# Designing a nanobody against a DUF4248 domain-containing protein

Our target is a DUF4248 domain-containing protein from Bacteroidaceae, or possibly one domain of it.

Target sequence: MKEEMEKDERFIIRTYEKAELAHLYNPNMPLVSAMRKLRAWIRRNRQLTDALTATGENKRDHSYTPRQVSLIVAVLGEP

Starting nanobody, numbered sequentially rather than by an antibody scheme: QVQLQESGGGLVQPGGSLRLSCAASGRTDGIDFASWFRQAPGKEREFVAVAFWDEGLTFYADSVQGRFTVSRDDAKNTVYLQMNSLKPEDTAVYYCAIAVLDYDGRLTQYWGQGTQVTVSS

Predicted starting complex, target first:
């Protein structure tokens, strides 16, 4: 039997595309809507927004770094 | 495995204070951060506060900034939420969540069963 990692459903802190993370948080809606909702949830917390900016997050970036993912999960809870 | 035991909730008058505790037991190696969330009847769970374990970094929801303080006692593996200047809109079940990060980057978030805070005349 090959590989047990596929049985582990726990969330992994790693680089995620922003769309990928948004989908994990809201899997039952169109991706554009999931992205909009994730951004809105993040913007509701000024300290989270400031911390993300301090890590160098750029609106044009397509992904979150592992550090940025950790900050987001700490405030939003794991998807 | 981590077990969480929340306590400290209750009924308090507007303007009052409460201190919530969240005691962690079991395999507490690798705690990365601890968060407090709350949920009022008919509403979605909302973030209240977080403390990161090794950096002293804390965040608060805008609605509680300046009134609530999260802290921890590493010797007791306990996280606290000091709630001052309580308002009726703070009424909710408060949940502690502790995130453990393993060597491979896998996160497991453990949740307490919740403690009721009611702010009412």
């Amino acid at each position: 039997m090959k590989e047990e990692m596929e049985k582990d459903e726990r969330f992994i802190i790693r680089t995620y595309e922003k769309a990928e993370l948004a989908h994990l948080y809201n899997p039952n809606m169109p991706l554009v809507s999931a992205m909009r909702k994730l951004r809105a949830w993040i913007r509701r917390n000024r300290q989270l927004t400031d911390a993300l900016t301090a890590t160098g997050e750029n609106k044009r970036d397509h992904s979150y770094t592992p550090r940025q993912v950790s900050l987001i999960v700490a405030v939003l809870g794991e998807p | 495995q981590v077990q969480l035991q929340e306590s400290g909730g209750g009924l308090v008058q507007p303007g009052g204070s409460l201190r919530l505790s969240c005691a962690a037991s079991g395999r507490t190696d690798g705690i990365d951060f601890a968060s407090w969330f709350r949920q009022a009847p008919g509403k979605e769970r909302e973030f209240v506060a977080v403390a990161f374990w090794d950096e002293g970094l804390t965040f608060y929801a805008d609605s509680v900034q300046g009134r609530f303080t999260v802290s921890r006692d590493d010797a007791k593996n306990t996280v606290y939420l000091q709630m001052n200047s309580l308002k009726p809109e703070d009424t909710a079940v408060y949940y502690c969540a502790i995130a453990v990060l393993d060597y491979d980057g896998r996160l497991t978030q453990y949740w307490g069963q919740g403690t009721q805070v009611t702010v009412s005349s």

No experiment stands behind what follows: structures and binding outcomes alike are predictions.

## F52I and L107D

We begin with F52I in CDR2 and L107D in CDR3, a pair predicted to be strongly deleterious. In our baseline, the starting nanobody, F52 rests against target L71 and A74, while L107 shares a backbone hydrogen bond with target F11. The mutant cannot be placed reliably, so lost hydrophobic surface is only a plausible explanation.

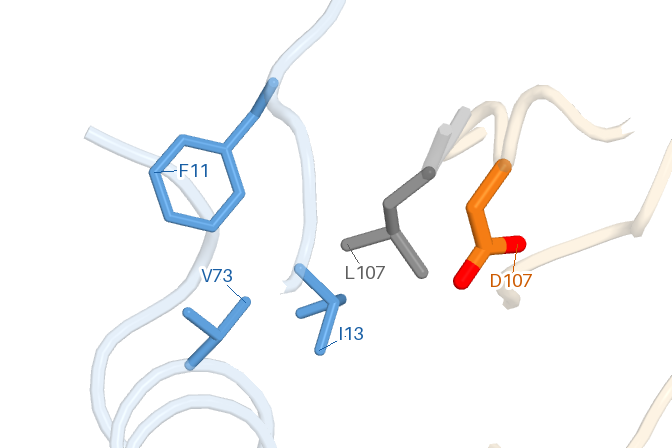
L107D overlaid on the baseline pose, with the old side chain gray, the new one orange, and target F11, I13 and V73 blue. These views use one predicted model apiece and draw its polar contacts as dashes; the description keeps to bonds found in a majority of the models.

## F33N, T58A and G105E

With F33N, T58A and G105E, the modelled interaction gets much weaker. Baseline F33, in CDR1, covers target V73 and A74, G105 bonds to the backbone of target I13, and T58 has no consistent partner. No dependable complex emerges, but polar asparagine may suit that nonpolar patch poorly.

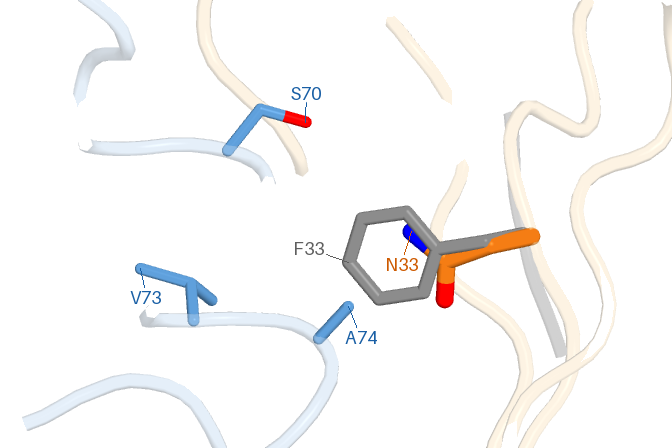
F33N superimposed on the baseline pose, beside target S70, V73 and A74.

## F33Y, F52Q and R106H

Combining F33Y, F52Q and R106H is computed to be unfavorable. Both phenylalanines ordinarily meet a target helix, while R106 in CDR3 lies against target R10 and I12. Added polarity against the helix could be costly, although the mutant's placement is uncertain.

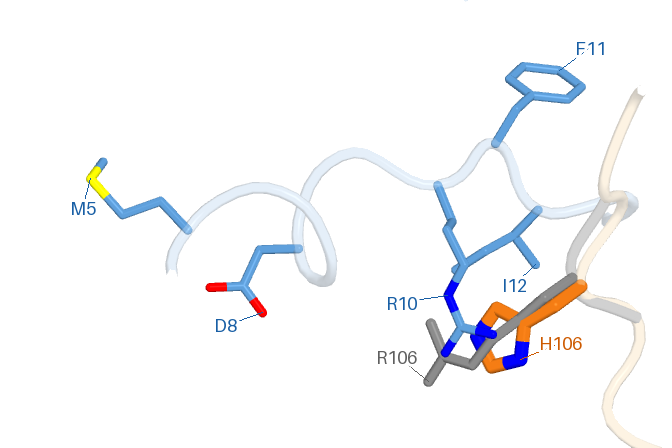
R106H with target M5, D8, R10, F11 and I12.

## S35K and F52V

The mutant carrying S35K and F52V is expected to be a much weaker binder. Baseline S35, in CDR1, hydrogen-bonds to the backbone of target A74, a residue that binder F52 also touches. Lysine might crowd this spot and valine might fall short, but we have no trustworthy geometry to check.

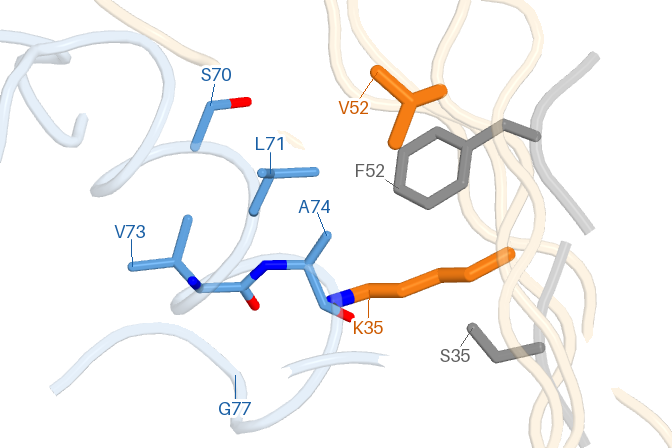
F52V and S35K near target S70, L71, V73, A74 and G77.

## G105V

On its own, G105V in CDR3 is predicted to be neutral. The backbone bond to target I13 survives, and binder D32 gains a hydrogen bond to target S70. Glycine's special flexibility thus seems unnecessary here. We keep the original baseline.

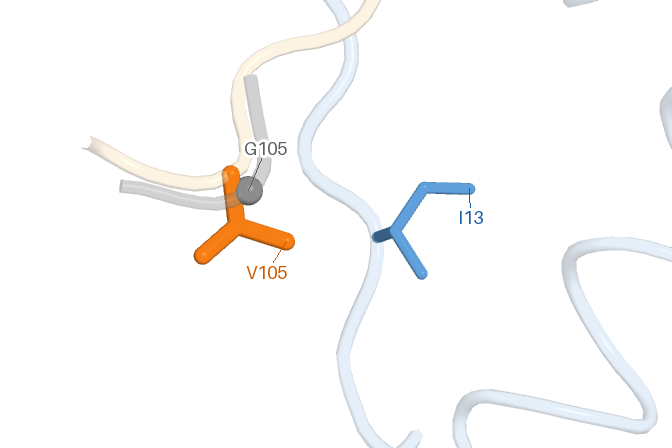
G105V beside target I13.

## D32L, D54A and R106L

Next come D32L, D54A and R106L, one in each CDR, and together they are predicted to be beneficial. Binder position 32 still only grazes target S70, and position 54 still has no regular contact. L106 keeps arginine's contacts with target R10 and I12 without putting a positive charge beside R10.

Relieved repulsion is a reasonable inference, though no mutant isolates it. Elsewhere, binder D62 gains a hydrogen bond to the backbone of target R46, and binder T108 loses its bond to R10. All three substitutions enter the baseline.

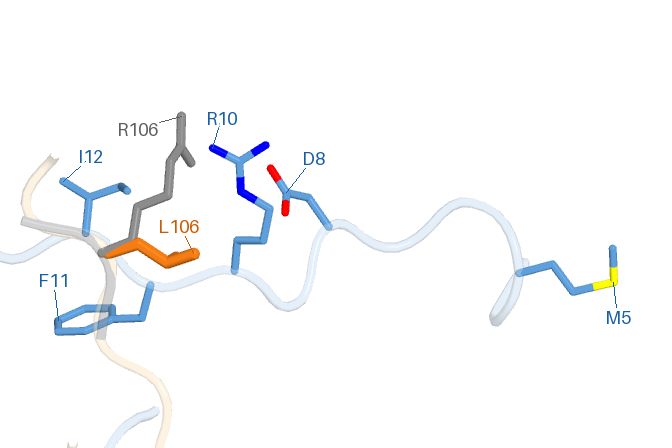
R106L among target M5, D8, R10, F11 and I12.

## E55G

E55G, in CDR2, is predicted to be very harmful. The glutamate forms a salt bridge with target R67, which glycine cannot supply. The mutant finds no convincing binding arrangement, suggesting that this charge pair helps anchor the nanobody.

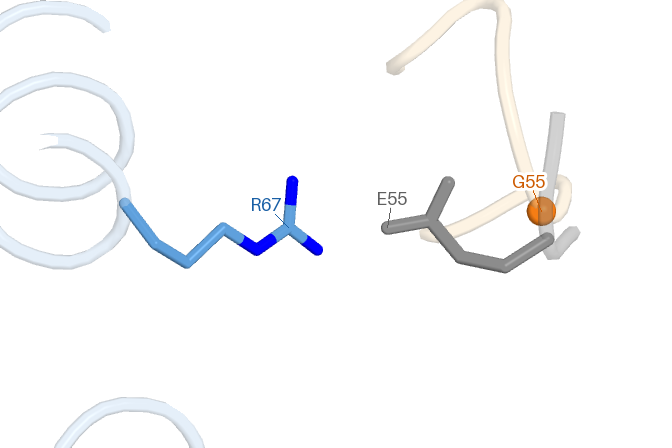
E55G opposite target R67.

## G105N, L106H and L107W

Three adjacent CDR3 substitutions, G105N, L106H and L107W, make the modelled interaction far weaker. The backbone bonds to target I13 and F11 both disappear. H106 retains target I12 but loses R10, while bulky W107 lies against target I13 and S70. Binder D62 and L101 also lose their contacts. The loop apparently shifts, though we cannot blame one substitution.

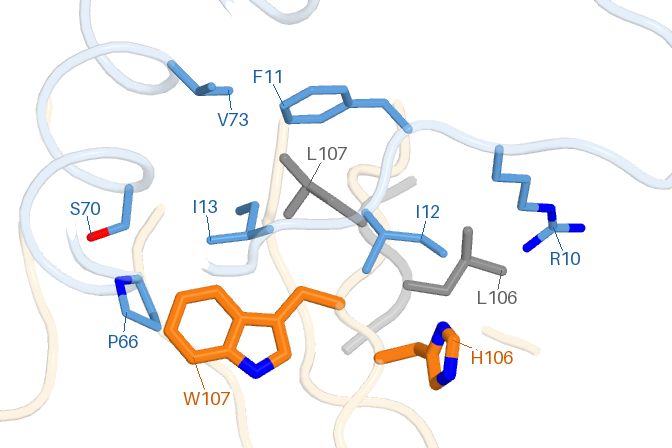
L107W and L106H with target R10, F11, I12, I13, P66, S70 and V73.

## L32N, F52S and D104V

L32N, F52S and D104V together are computed to be highly unfavorable. Baseline L32 and D104 merely brush target S70 and I12, respectively, whereas F52 sits against target L71 and A74. That makes the missing ring the natural suspect, but the new complex is too uncertain to interpret.

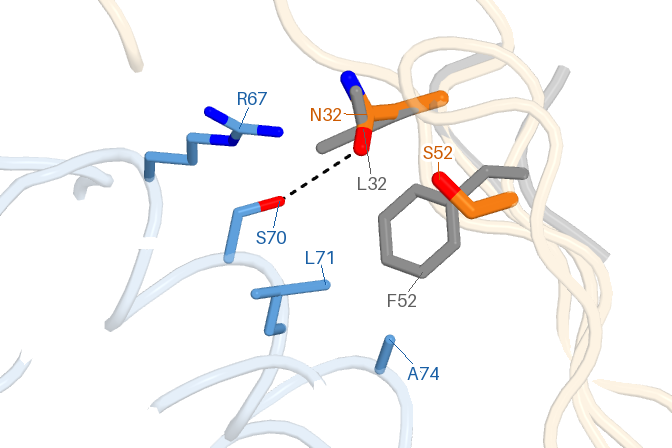
F52S and L32N alongside target R67, S70, L71 and A74.

## L106Y

L106Y is predicted to be harmless, with no clear gain. Tyrosine touches target R10 and I12 just as leucine does, so this CDR3 site seems to have room for a larger uncharged side chain. Leucine stays in the baseline.

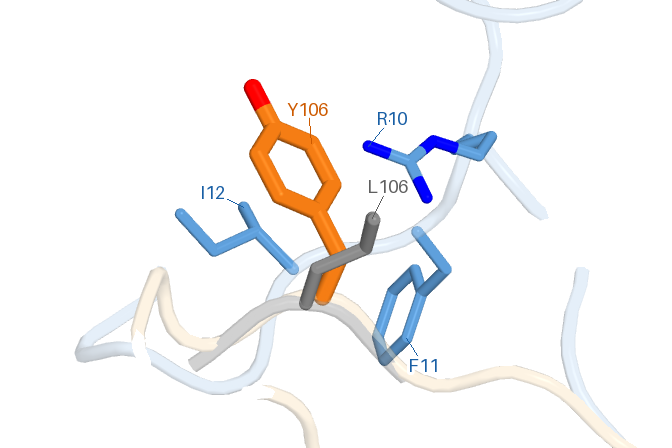
L106Y next to target R10, F11 and I12.

## S35Q and G105W

Pair S35Q with G105W, and we expect a far weaker binder. Both positions keep their hydrogen bonds, to target A74 and I13, and the tryptophan adds contact with I13. Binder V50 also reaches A74. However, binder L106 loses target I12, and binder D62 loses target R46. Accommodating the extra bulk may disturb the fit elsewhere.

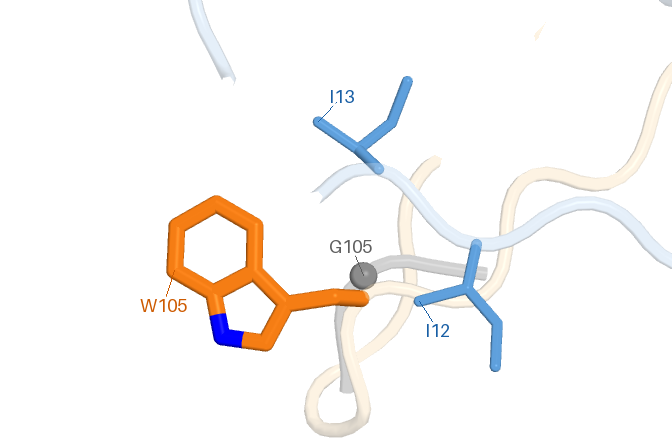
G105W with target I12 and I13.

## F33V and G105F

For F33V with G105F, the prediction is strongly deleterious. Valine offers less surface than F33 to target V73 and A74, while phenylalanine adds bulk where CDR3 bonds to target I13. Either could matter, and there is no reliable placement to distinguish them.

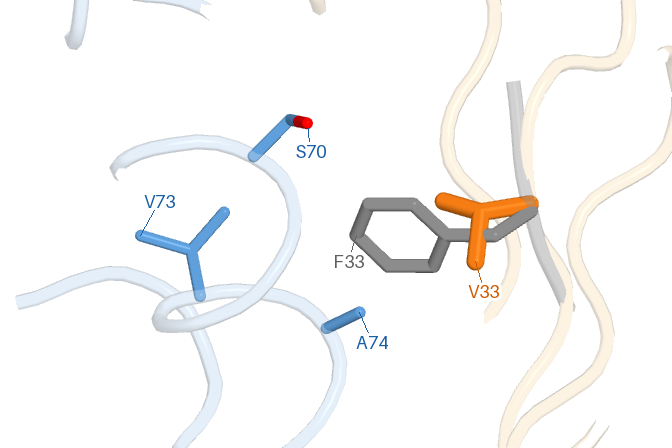
F33V laid over the baseline pose, with target S70, V73 and A74.

## L106P

The modelled interaction gets much weaker with L106P. Proline still touches target R10 but loses I12. Binder G105 and L101 both let go of target I13, and binder D62 loses its bond to target R46. Since tyrosine is tolerated here, proline's constrained backbone probably distorts CDR3.

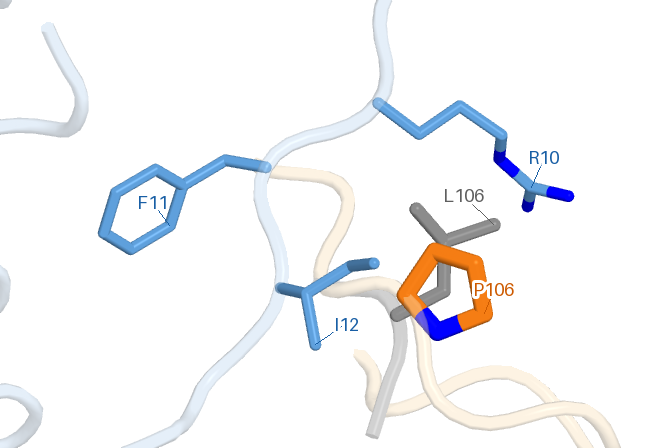
L106P beside target R10, F11 and I12.

## D104R and L106Y

D104R with L106Y, both in CDR3, is predicted to be roughly neutral. Position 104 only skims target I12 with either charge, and Y106 maintains contact with target R10 and I12. Binder T108 regains its hydrogen bond to R10 without evident benefit, so the baseline stands.

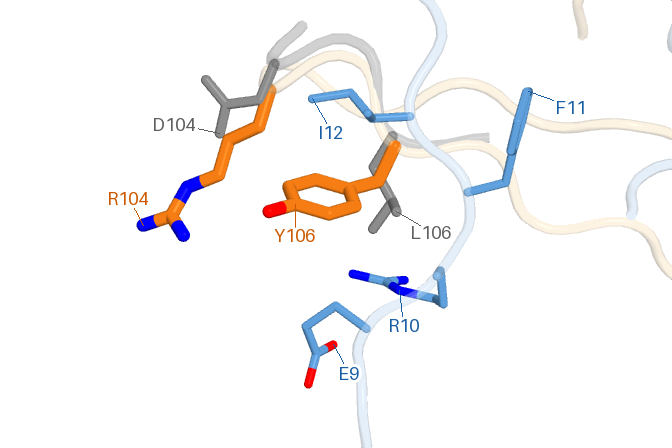
L106Y and D104R near target E9, R10, F11 and I12.

## E55D and V100I

E55D in CDR2 and V100I in CDR3 are jointly computed to be favorable. Aspartate preserves the salt bridge to target R67 on a shorter side chain. Position 100 has no persistent target contact before or after, and binder F59 loses contact with target A51. A less flexible bridge or a better supported loop might help, but the contacts do not settle it. We carry both substitutions forward.

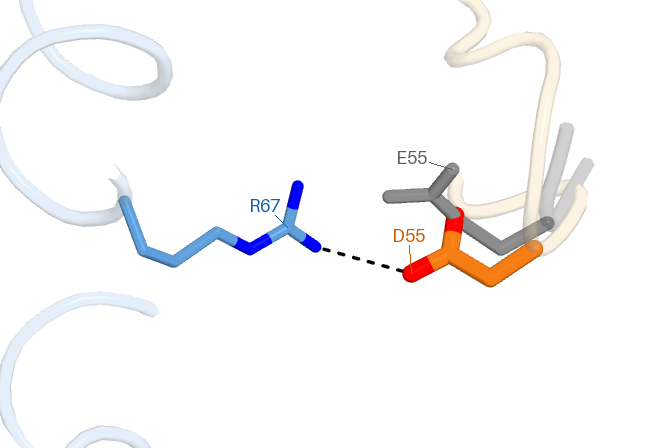
E55D facing target R67.

## F59L

F59L, in CDR2, is predicted to be helpful and joins the baseline. Phenylalanine touches target Q47, L48, L71 and V75, whereas leucine keeps only Q47. Binder Y60 now also leans on Q47, while binder S35 loses its bond to target A74. Perhaps the smaller side chain lets its neighbors settle, but the contacts alone do not explain the gain.

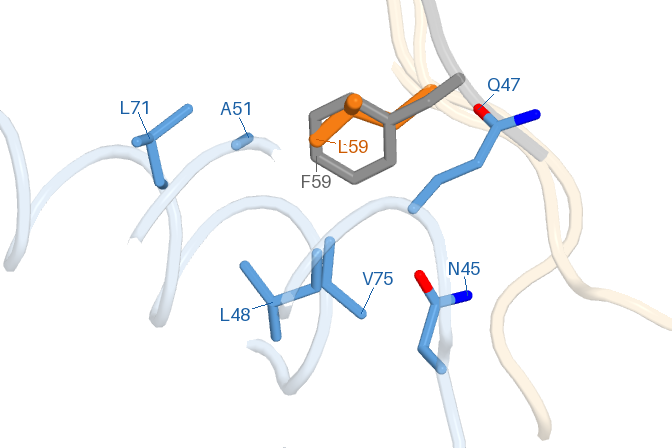
F59L with target N45, Q47, L48, A51, L71 and V75.

## D32L, D54A, E55D, F59L, V100I and R106L together

Our best design carries these six substitutions. It has a confidently modelled interface and is expected to be a much stronger binder than the starting nanobody.

Final sequence: QVQLQESGGGLVQPGGSLRLSCAASGRTDGILFASWFRQAPGKEREFVAVAFWADGLTLYADSVQGRFTVSRDDAKNTVYLQMNSLKPEDTAVYYCAIAILDYDGLLTQYWGQGTQVTVSS

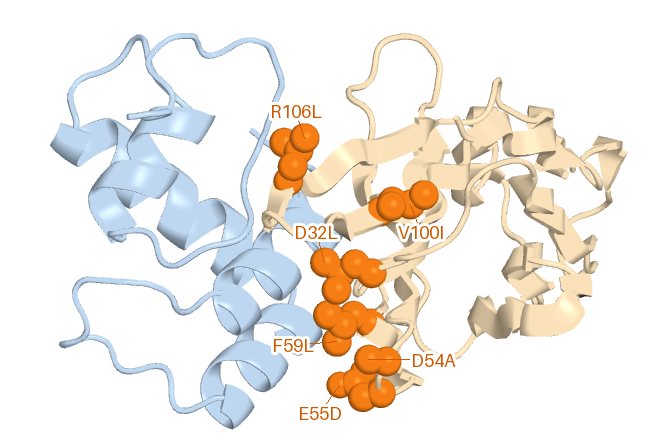
The whole final complex, with the target pale blue, the binder pale orange and the substituted side chains as orange spheres.

So what does this target want? Against its helical surface, the predictions favor aromatic, nonpolar cover: binder F33 on target V73 and A74, and F52 on S70, L71 and A74, supported by binder F47 and V50. Every mutant altering F33 or F52 fares worse, although each also carries other substitutions. The predictions also favor an acid at binder position 55 facing target R67, and leucine over phenylalanine at 59. Framework residues Y60, D62 and Q65 supply hydrogen bonds to target N45 through Q47, though none is varied here.

Along the target loop from R10 to I13, the predictions favor a CDR3 that keeps its backbone bonds through positions 105 and 107, with L101 nearby and an uncharged leucine or tyrosine at 106. They argue against proline at 106 and glycine at 55 and, less directly, against a positive charge beside target R10 or much larger side chains at binder positions 35 and 105.